# Sequence edits in a minibinder for a Kribbella acetyltransferase

The target was a putative GNAT family acetyltransferase from Kribbella shirazensis.

Target sequence: MNDQISYVHAPGKHRYEIRDGETVAGFTQYRLPDDEHVDFVHTEVDEAYNGRGLASGVVGFALADVRAAGKRIIPHCPYVAAWIKRHPGEYDDITDWPRPRG

Starting binder: DEIREELLAVMEEARAEFIAANGEDEDDDDYIMDEYNYIYKYAYNYIERLAYERGYDFEDLYYILYEIANYFFSQ

Co-folded model of the target and the binder:
């Protein structure tokens, strides 16, 4: 049942998806505030797919795609922020951290 | 404040639920990152409910979640 996992960019939906065949098992969602940034705002994985490393996988896939496009990352999504901090030296050079409020 | 304490409690509850369902593996980064996403999603759903049910501004709650998640995940 869960034997066909892939990561797919869905630009029309502004997200990167975890696909199990035709089923969307999860995604990381973004906004495009300008032509130089991809602003990640939400990441989720369906509960049935927990424990398989899929959230980490789709974020890694998405950030690699952002770099390949020559763009920069804004990690407004707390999960994406944590991901970047746990992978030091991989994407720090293209990350613009959200400003603190106030 | 009360919301920050509530979010910490919600995140601890989510961690306990994740472990109960999936076991522990502190040495597996993929497991840790799955645990983090579960905790984040649970807290995100909580602030959606707060915004709807109690009339809070979602953007205000989202920034509180950002602060608290950063704290929680750095421990």
């Amino acid at each position: 049942m869960n034997d066909q996992i892939s990561y797919v960019h869905a630009p029309g939906k502004h997200r990167y998806e975890i696909r199990d065949g035709e089923t969307v098992a999860g995604f990381t969602q973004y906004r495009l505030p300008d032509d130089e940034h991809v602003d990640f705002v939400h990441t989720e994985v369906d509960e049935a797919y927990n424990g398989r490393g899929l959230a980490s996988g789709v974020v890694g896939f998405a950030l690699a795609d952002v770099r390949a496009a020559g763009k920069r990352i804004i990690p407004h999504c707390p999960y994406v922020a944590a991901w970047i901090k746990r992978h030091p030296g991989e994407y720090d050079d293209i990350t613009d951290w959200p400003r603190p409020r106030g | 404040d009360e919301i920050r304490e509530e979010l910490l409690a919600v995140m601890e509850e989510a961690r306990a639920e994740f472990i109960a369902a999936n076991g522990e593996d502190e040495d597996d980064d993929d497991y840790i990152m799955d645990e983090y996403n579960y905790i984040y999603k649970y807290a995100y759903n909580y602030i959606e409910r707060l915004a709807y049910e109690r009339g809070y501004d979602f953007e205000d709650l989202y920034y509180i979640l950002y602060e608290i998640a950063n704290y929680f995940f750095s421990q």

All structures and binding outcomes here are predictions, with no affinity measurements behind them.

## Trial 1: Y36D and F73L

The starting binder was the first template, the running best against which edits were compared. Its Y36, in helix 2, contacted target Y79, A82 and R86, while F73, in helix 3, touched A82. The pair was computed to be unfavorable. D36 formed a salt bridge with R86 but lost A82, which L73 retained. The charge pairing probably could not replace the ring's packing.

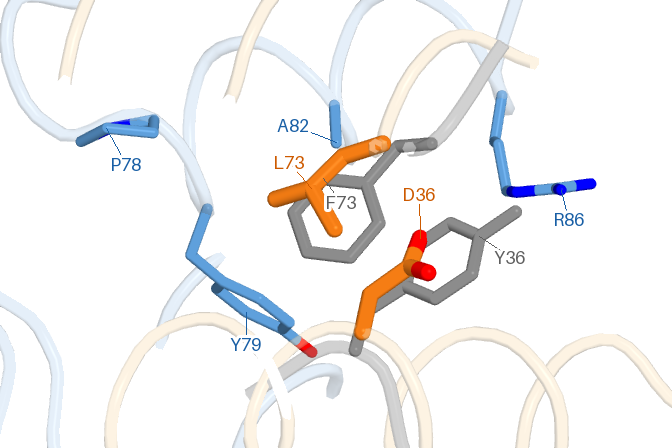
Y36D and F73L near target Y79, A82 and R86, with old side chains gray, new ones orange and target residues blue. These views use one predicted model apiece and draw its polar contacts as dashes; the text follows the consensus of the predictions, so the two can differ.

## Trial 2: D34H and N37H

In binder helix 2, D34 hydrogen-bonded to the target backbone at G51 and R52, and N37 did so at T43 and V45. The modelled interface deteriorated sharply. No reliable binding mode emerged, possibly because an imidazole fitted poorly against one of these backbone stretches.

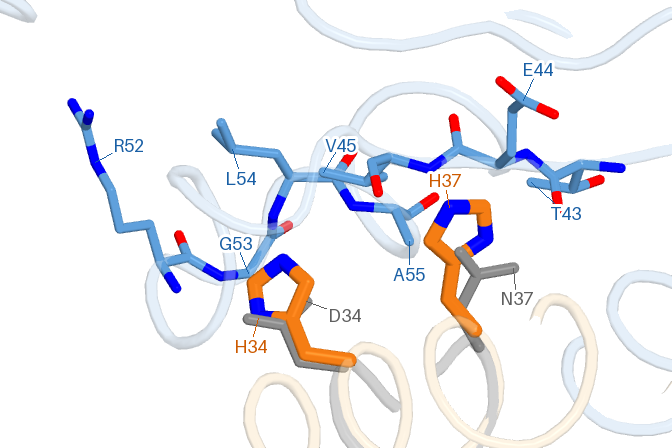
D34H and N37H overlaid on the template's pose, near target T43, V45, R52 and G53.

## Trial 3: N37F and N45R

Besides its hydrogen bonds, binder N37 touched target A55 and Y79; N45 had no persistent partner. The edits were predicted to be beneficial and entered the template. F37 lay against target T43, E44, V45, A55 and Y79, while R45 made no stable contact. Filling this partly nonpolar site plausibly outweighed the lost hydrogen bonds, although F37 was not tested alone.

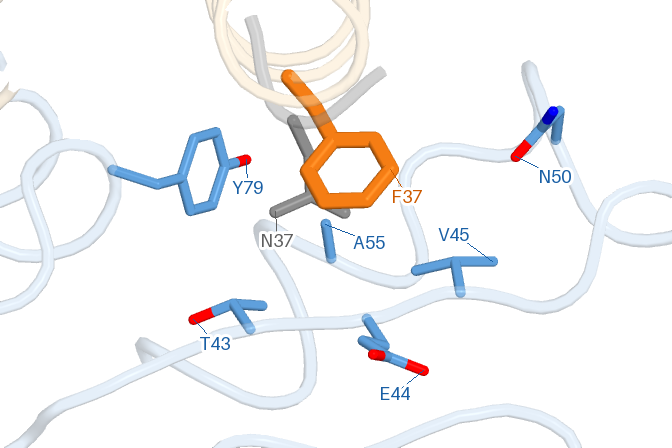
N37F among target T43, E44, V45, A55 and Y79.

## Trial 4: Y36D and F73L

In the updated template, Y36 still contacted target Y79, A82 and R86, and F73 met A82. This time the pair was computed to be strongly unfavorable. L73 added a contact with P78, and D36 again paired with R86, but binder D29 lost its own bridge to that arginine. The aspartates may have competed, compounding the loss of aromatic surface.

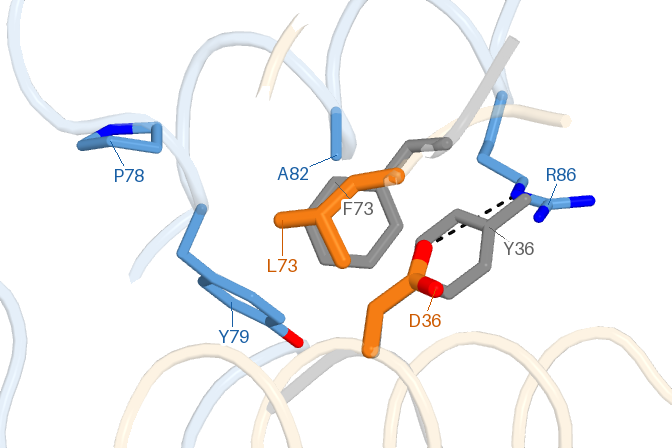
Y36D and F73L beside target P78, Y79, A82 and R86.

## Trial 5: E5R and D29L

Binder E5, in helix 1, had no lasting target contact. D29, in helix 2, formed a salt bridge with target R86 and a hydrogen bond with H87. The modelled interface improved, and both edits were kept. R5 remained unengaged, L29 rested against H87, and binder Y36 gained a hydrogen bond to R86. Nonpolar contact may have suited this edge better, though the charge change at position 5 could also have contributed.

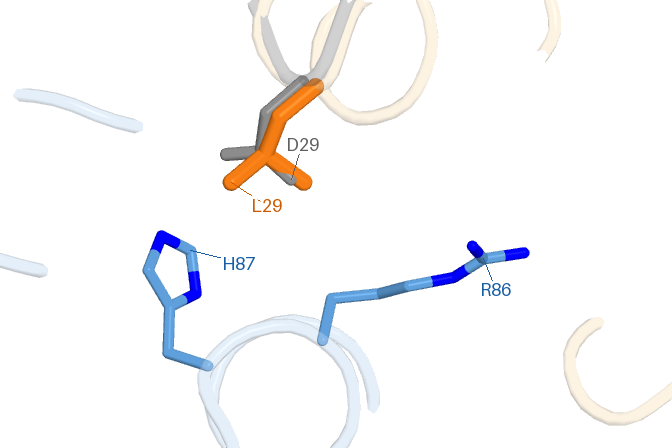
D29L next to target R86 and H87.

## Trial 6: Y63E and Y66F

In binder helix 3, Y63 lay against target R101, and Y66 against H76, P78 and P98. The prediction was strongly deleterious, with no dependable placement of the binder. Losing either the ring at 63 or the hydroxyl at 66 could have been responsible.

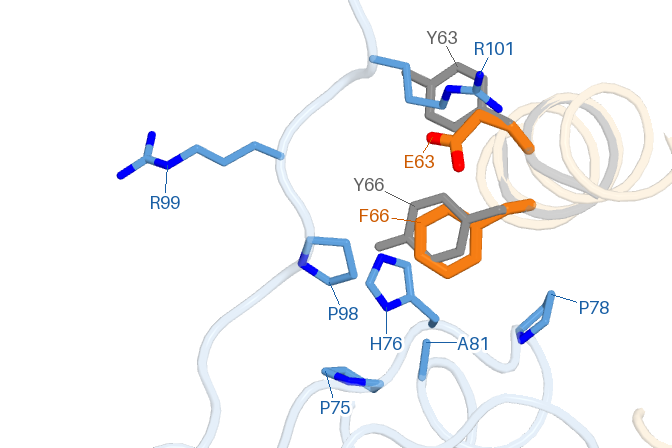
Y63E and Y66F superposed on the template's pose, near target H76, P78, P98 and R101.

## Trial 7: K41N and D60E

Binder K41 and D60 formed salt bridges with target E47 and R101, respectively. The edits were predicted to be neutral and were not retained. E60 preserved its bridge, whereas N41 found no partner and binder R45 also lost a bridge to E47. Charge pairing with E47 therefore appeared dispensable.

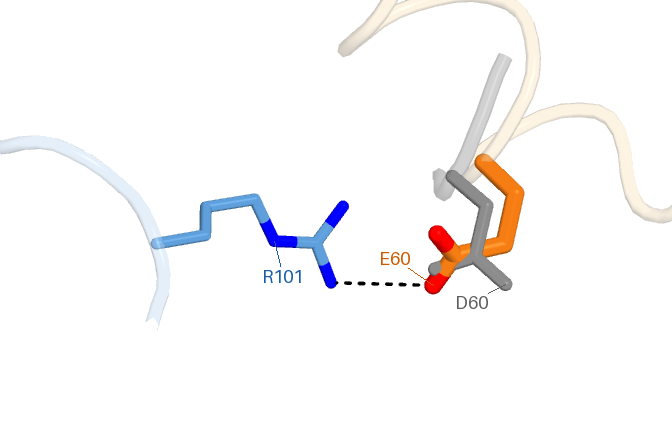
D60E beside target R101.

## Trial 8: F37Y and Y66L

Binder F37 occupied the site between target V45, A55 and Y79, and Y66 contacted H76, P78 and P98. The modelled interface deteriorated severely, leaving the binder's position uncertain. An added hydroxyl may have been hard to bury at 37, or leucine may have covered the prolines poorly.

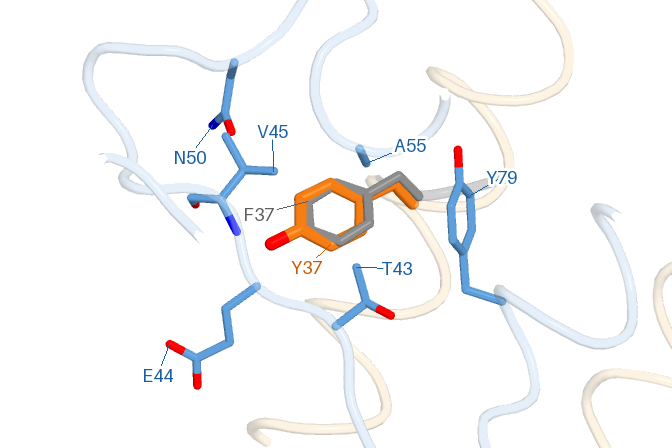
F37Y overlaid on the template's pose, near target V45, A55 and Y79.

## Trial 9: Y44V and L65E

Binder Y44 leaned on target H42, while L65 only grazed P78. The pair was computed to be highly unfavorable. The binder shifted to another pose, with V44 unengaged and E65 touching target V41 and forming a salt bridge with R31. Removing the ring or charging a nonpolar position may have undermined the original arrangement.

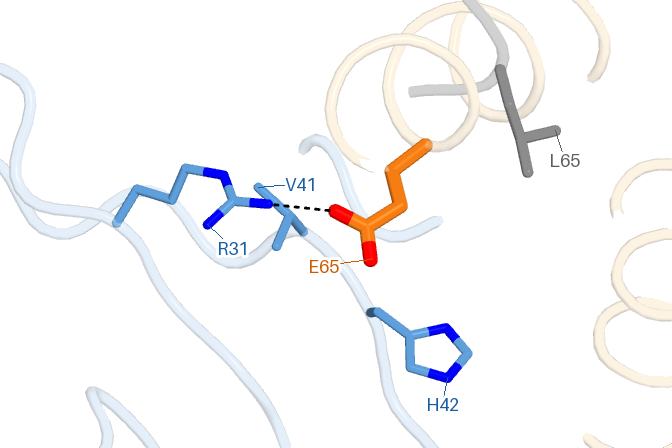
L65E near target R31, V41 and H42, with the old binder laid onto the new pose.

## Trial 10: K41Q and Y62Q

Binder K41 paired with target E47. Y62 hydrogen-bonded to the target backbone at V41, H76 and C77 and touched P78. The edits were computed to be favorable and were carried forward. Q41 hydrogen-bonded to the backbone of target V45, while Q62 had no persistent contact. Glutamine may have reached where the shorter asparagine had not, but the contacts did not explain why losing Y62 was tolerated.

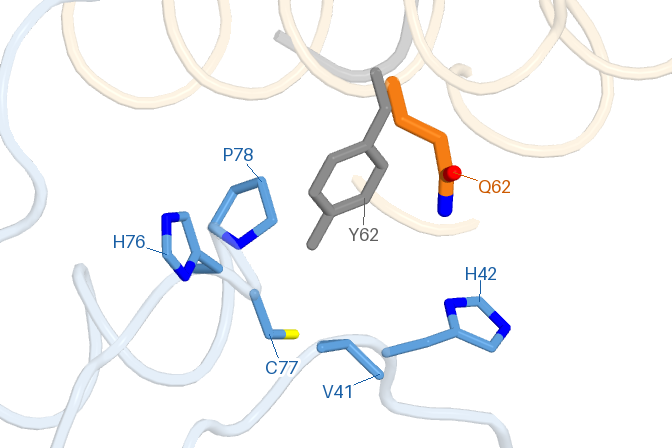
Y62Q near target V41, H76, C77 and P78.

## Trial 11: E26Q and R45F

E26, in a binder loop, had no regular partner, and R45 formed a salt bridge with target E47. The modelled interface was essentially unchanged, so the template stood. Neither new residue engaged the target, again suggesting that E47 contributed little.

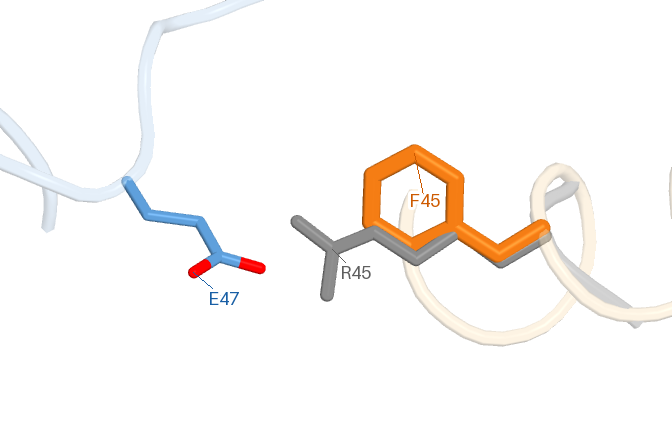
R45F near target E47.

## Trial 12: Y40F and Y63R

Binder Y40 hydrogen-bonded to target H42 and contacted C77, P78 and Y79. Y63 lay along R101 and bonded to its backbone. The predicted effect was neutral, and neither edit was kept. F40 retained only H42 and P78, R63 scarcely reached R101, and binder D60 lost its salt bridge. New hydrogen bonds from binder Y66 to target V41 and H42 may have compensated.

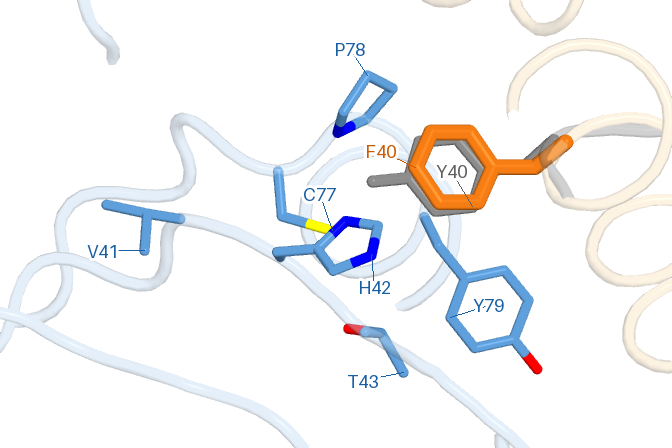
Y40F beside target H42, C77, P78 and Y79.

## Trial 13: D34Y and Y66W

Binder D34 now touched target G51 and hydrogen-bonded to the G53 backbone, while Y66 met H76, P78 and P98. The enlargements were predicted to be severely deleterious. No trustworthy complex was obtained, and either ring might have crowded its site.

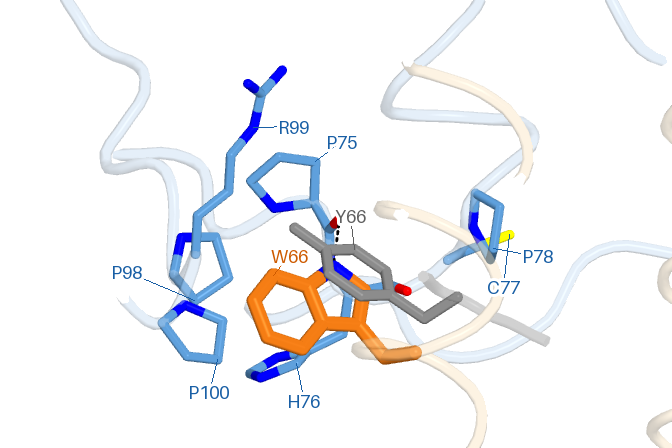
Y66W near target H76, P78 and P98.

## Trial 14: Y63K and N70W

Binder Y63 engaged target R101, and N70 brushed P78 and A81. The modelled interface deteriorated. W70 reached target A81, K85, W97 and P98, but K63 made no stable contact, and the D60 bridge to R101 and the Y66 contact with P98 disappeared. Similar losses were tolerated in trial 12, so the contacts alone did not explain the decline.

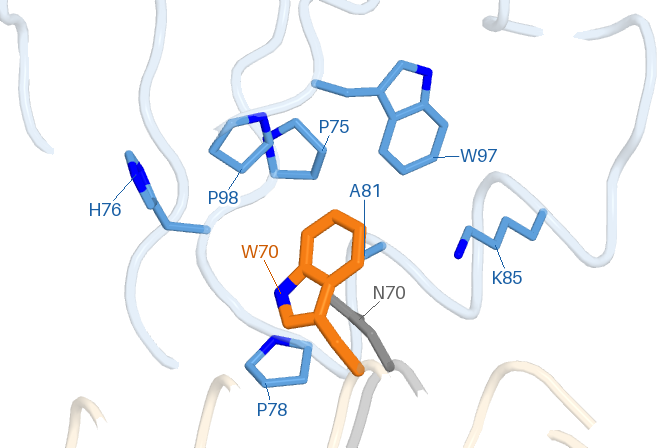
N70W among target A81, K85, W97 and P98.

## Trial 15: M33V and D34Y

Binder M33 contacted target S56, Y79, W83, R86 and H87, while D34 adjoined G51 and G53. The pair was computed to be very unfavorable, and docking became unreliable. Valine probably lacked methionine's reach, although D34Y alone might have sufficed.

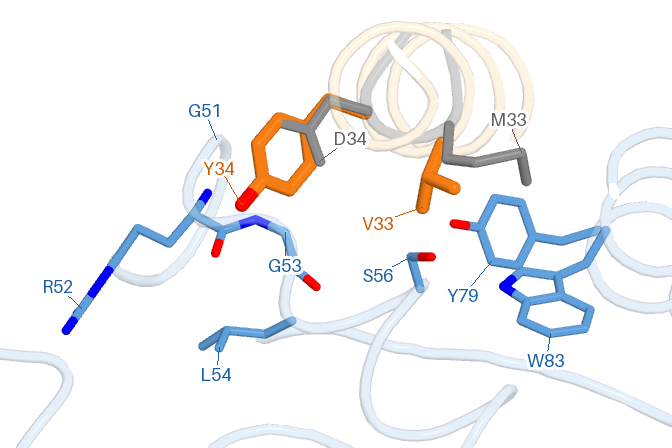
M33V and D34Y superposed on the template's pose, near target G51, G53, Y79 and W83.

## Trial 16: D34L and Q41S

Binder D34 and Q41 hydrogen-bonded to the target backbone at G53 and V45, respectively. The edits were predicted to be strongly deleterious and yielded no well-defined pose. Leucine could not accept aspartate's hydrogen bond, and serine was probably too short to replace glutamine. Every D34 replacement had fared similarly, implicating the carboxylate, though each came with another edit.

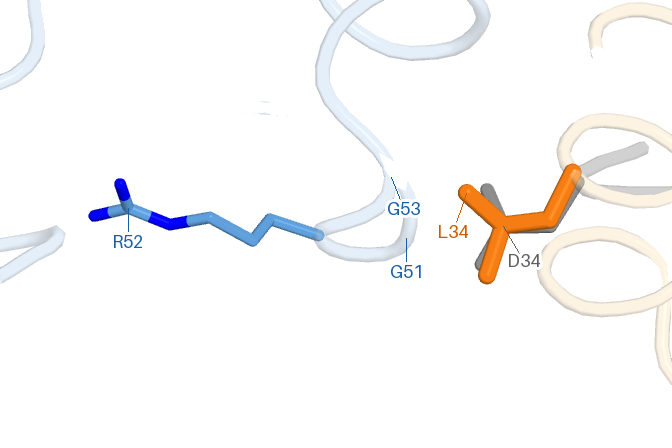
D34L overlaid on the template's pose, beside target G51, R52 and G53.

## Final design and target preferences

The best design came from trial 10 and carried E5R, D29L, N37F, K41Q, N45R and Y62Q. Its interface was confidently modelled and predicted to be much better than the starting one.

Final binder: DEIRRELLAVMEEARAEFIAANGEDEDDLDYIMDEYFYIYQYAYRYIERLAYERGYDFEDLQYILYEIANYFFSQ

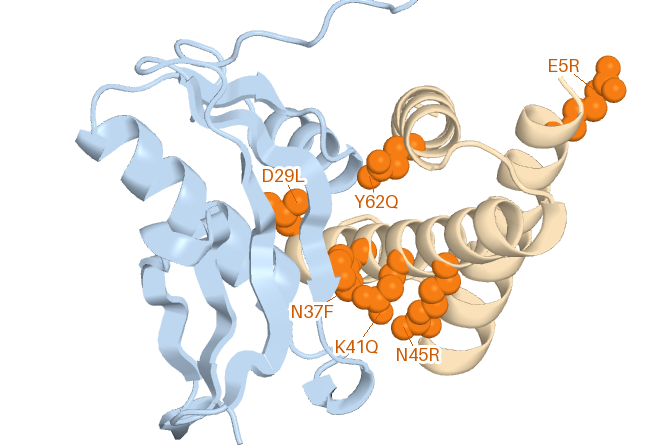
The final complex, with the target pale blue, the binder pale orange and altered side chains as orange spheres.

The predictions favored a largely nonpolar face on binder helix 2: leucine at 29 against target H87, a long methionine at 33 reaching Y79 and W83, tyrosine at 36 across A82 and R86, and phenylalanine at 37 between V45, A55 and Y79. Aromatic rings at binder 40 and 44 covered target H42, while in helix 3, Y66 covered H76, P78 and P98, and F73 met A82.

The favored polar contacts were to the target backbone, from aspartate at 34 to the G51–G53 loop and from glutamine at 41 to V45. Salt bridges to target E47 and R101 appeared expendable. With the caveat that all edits were paired, the predictions argued against replacing binder D34 or Y66, shortening M33, placing a polar ring at 37, or trading the rings at 36 and 44 for smaller side chains, even when a new salt bridge formed.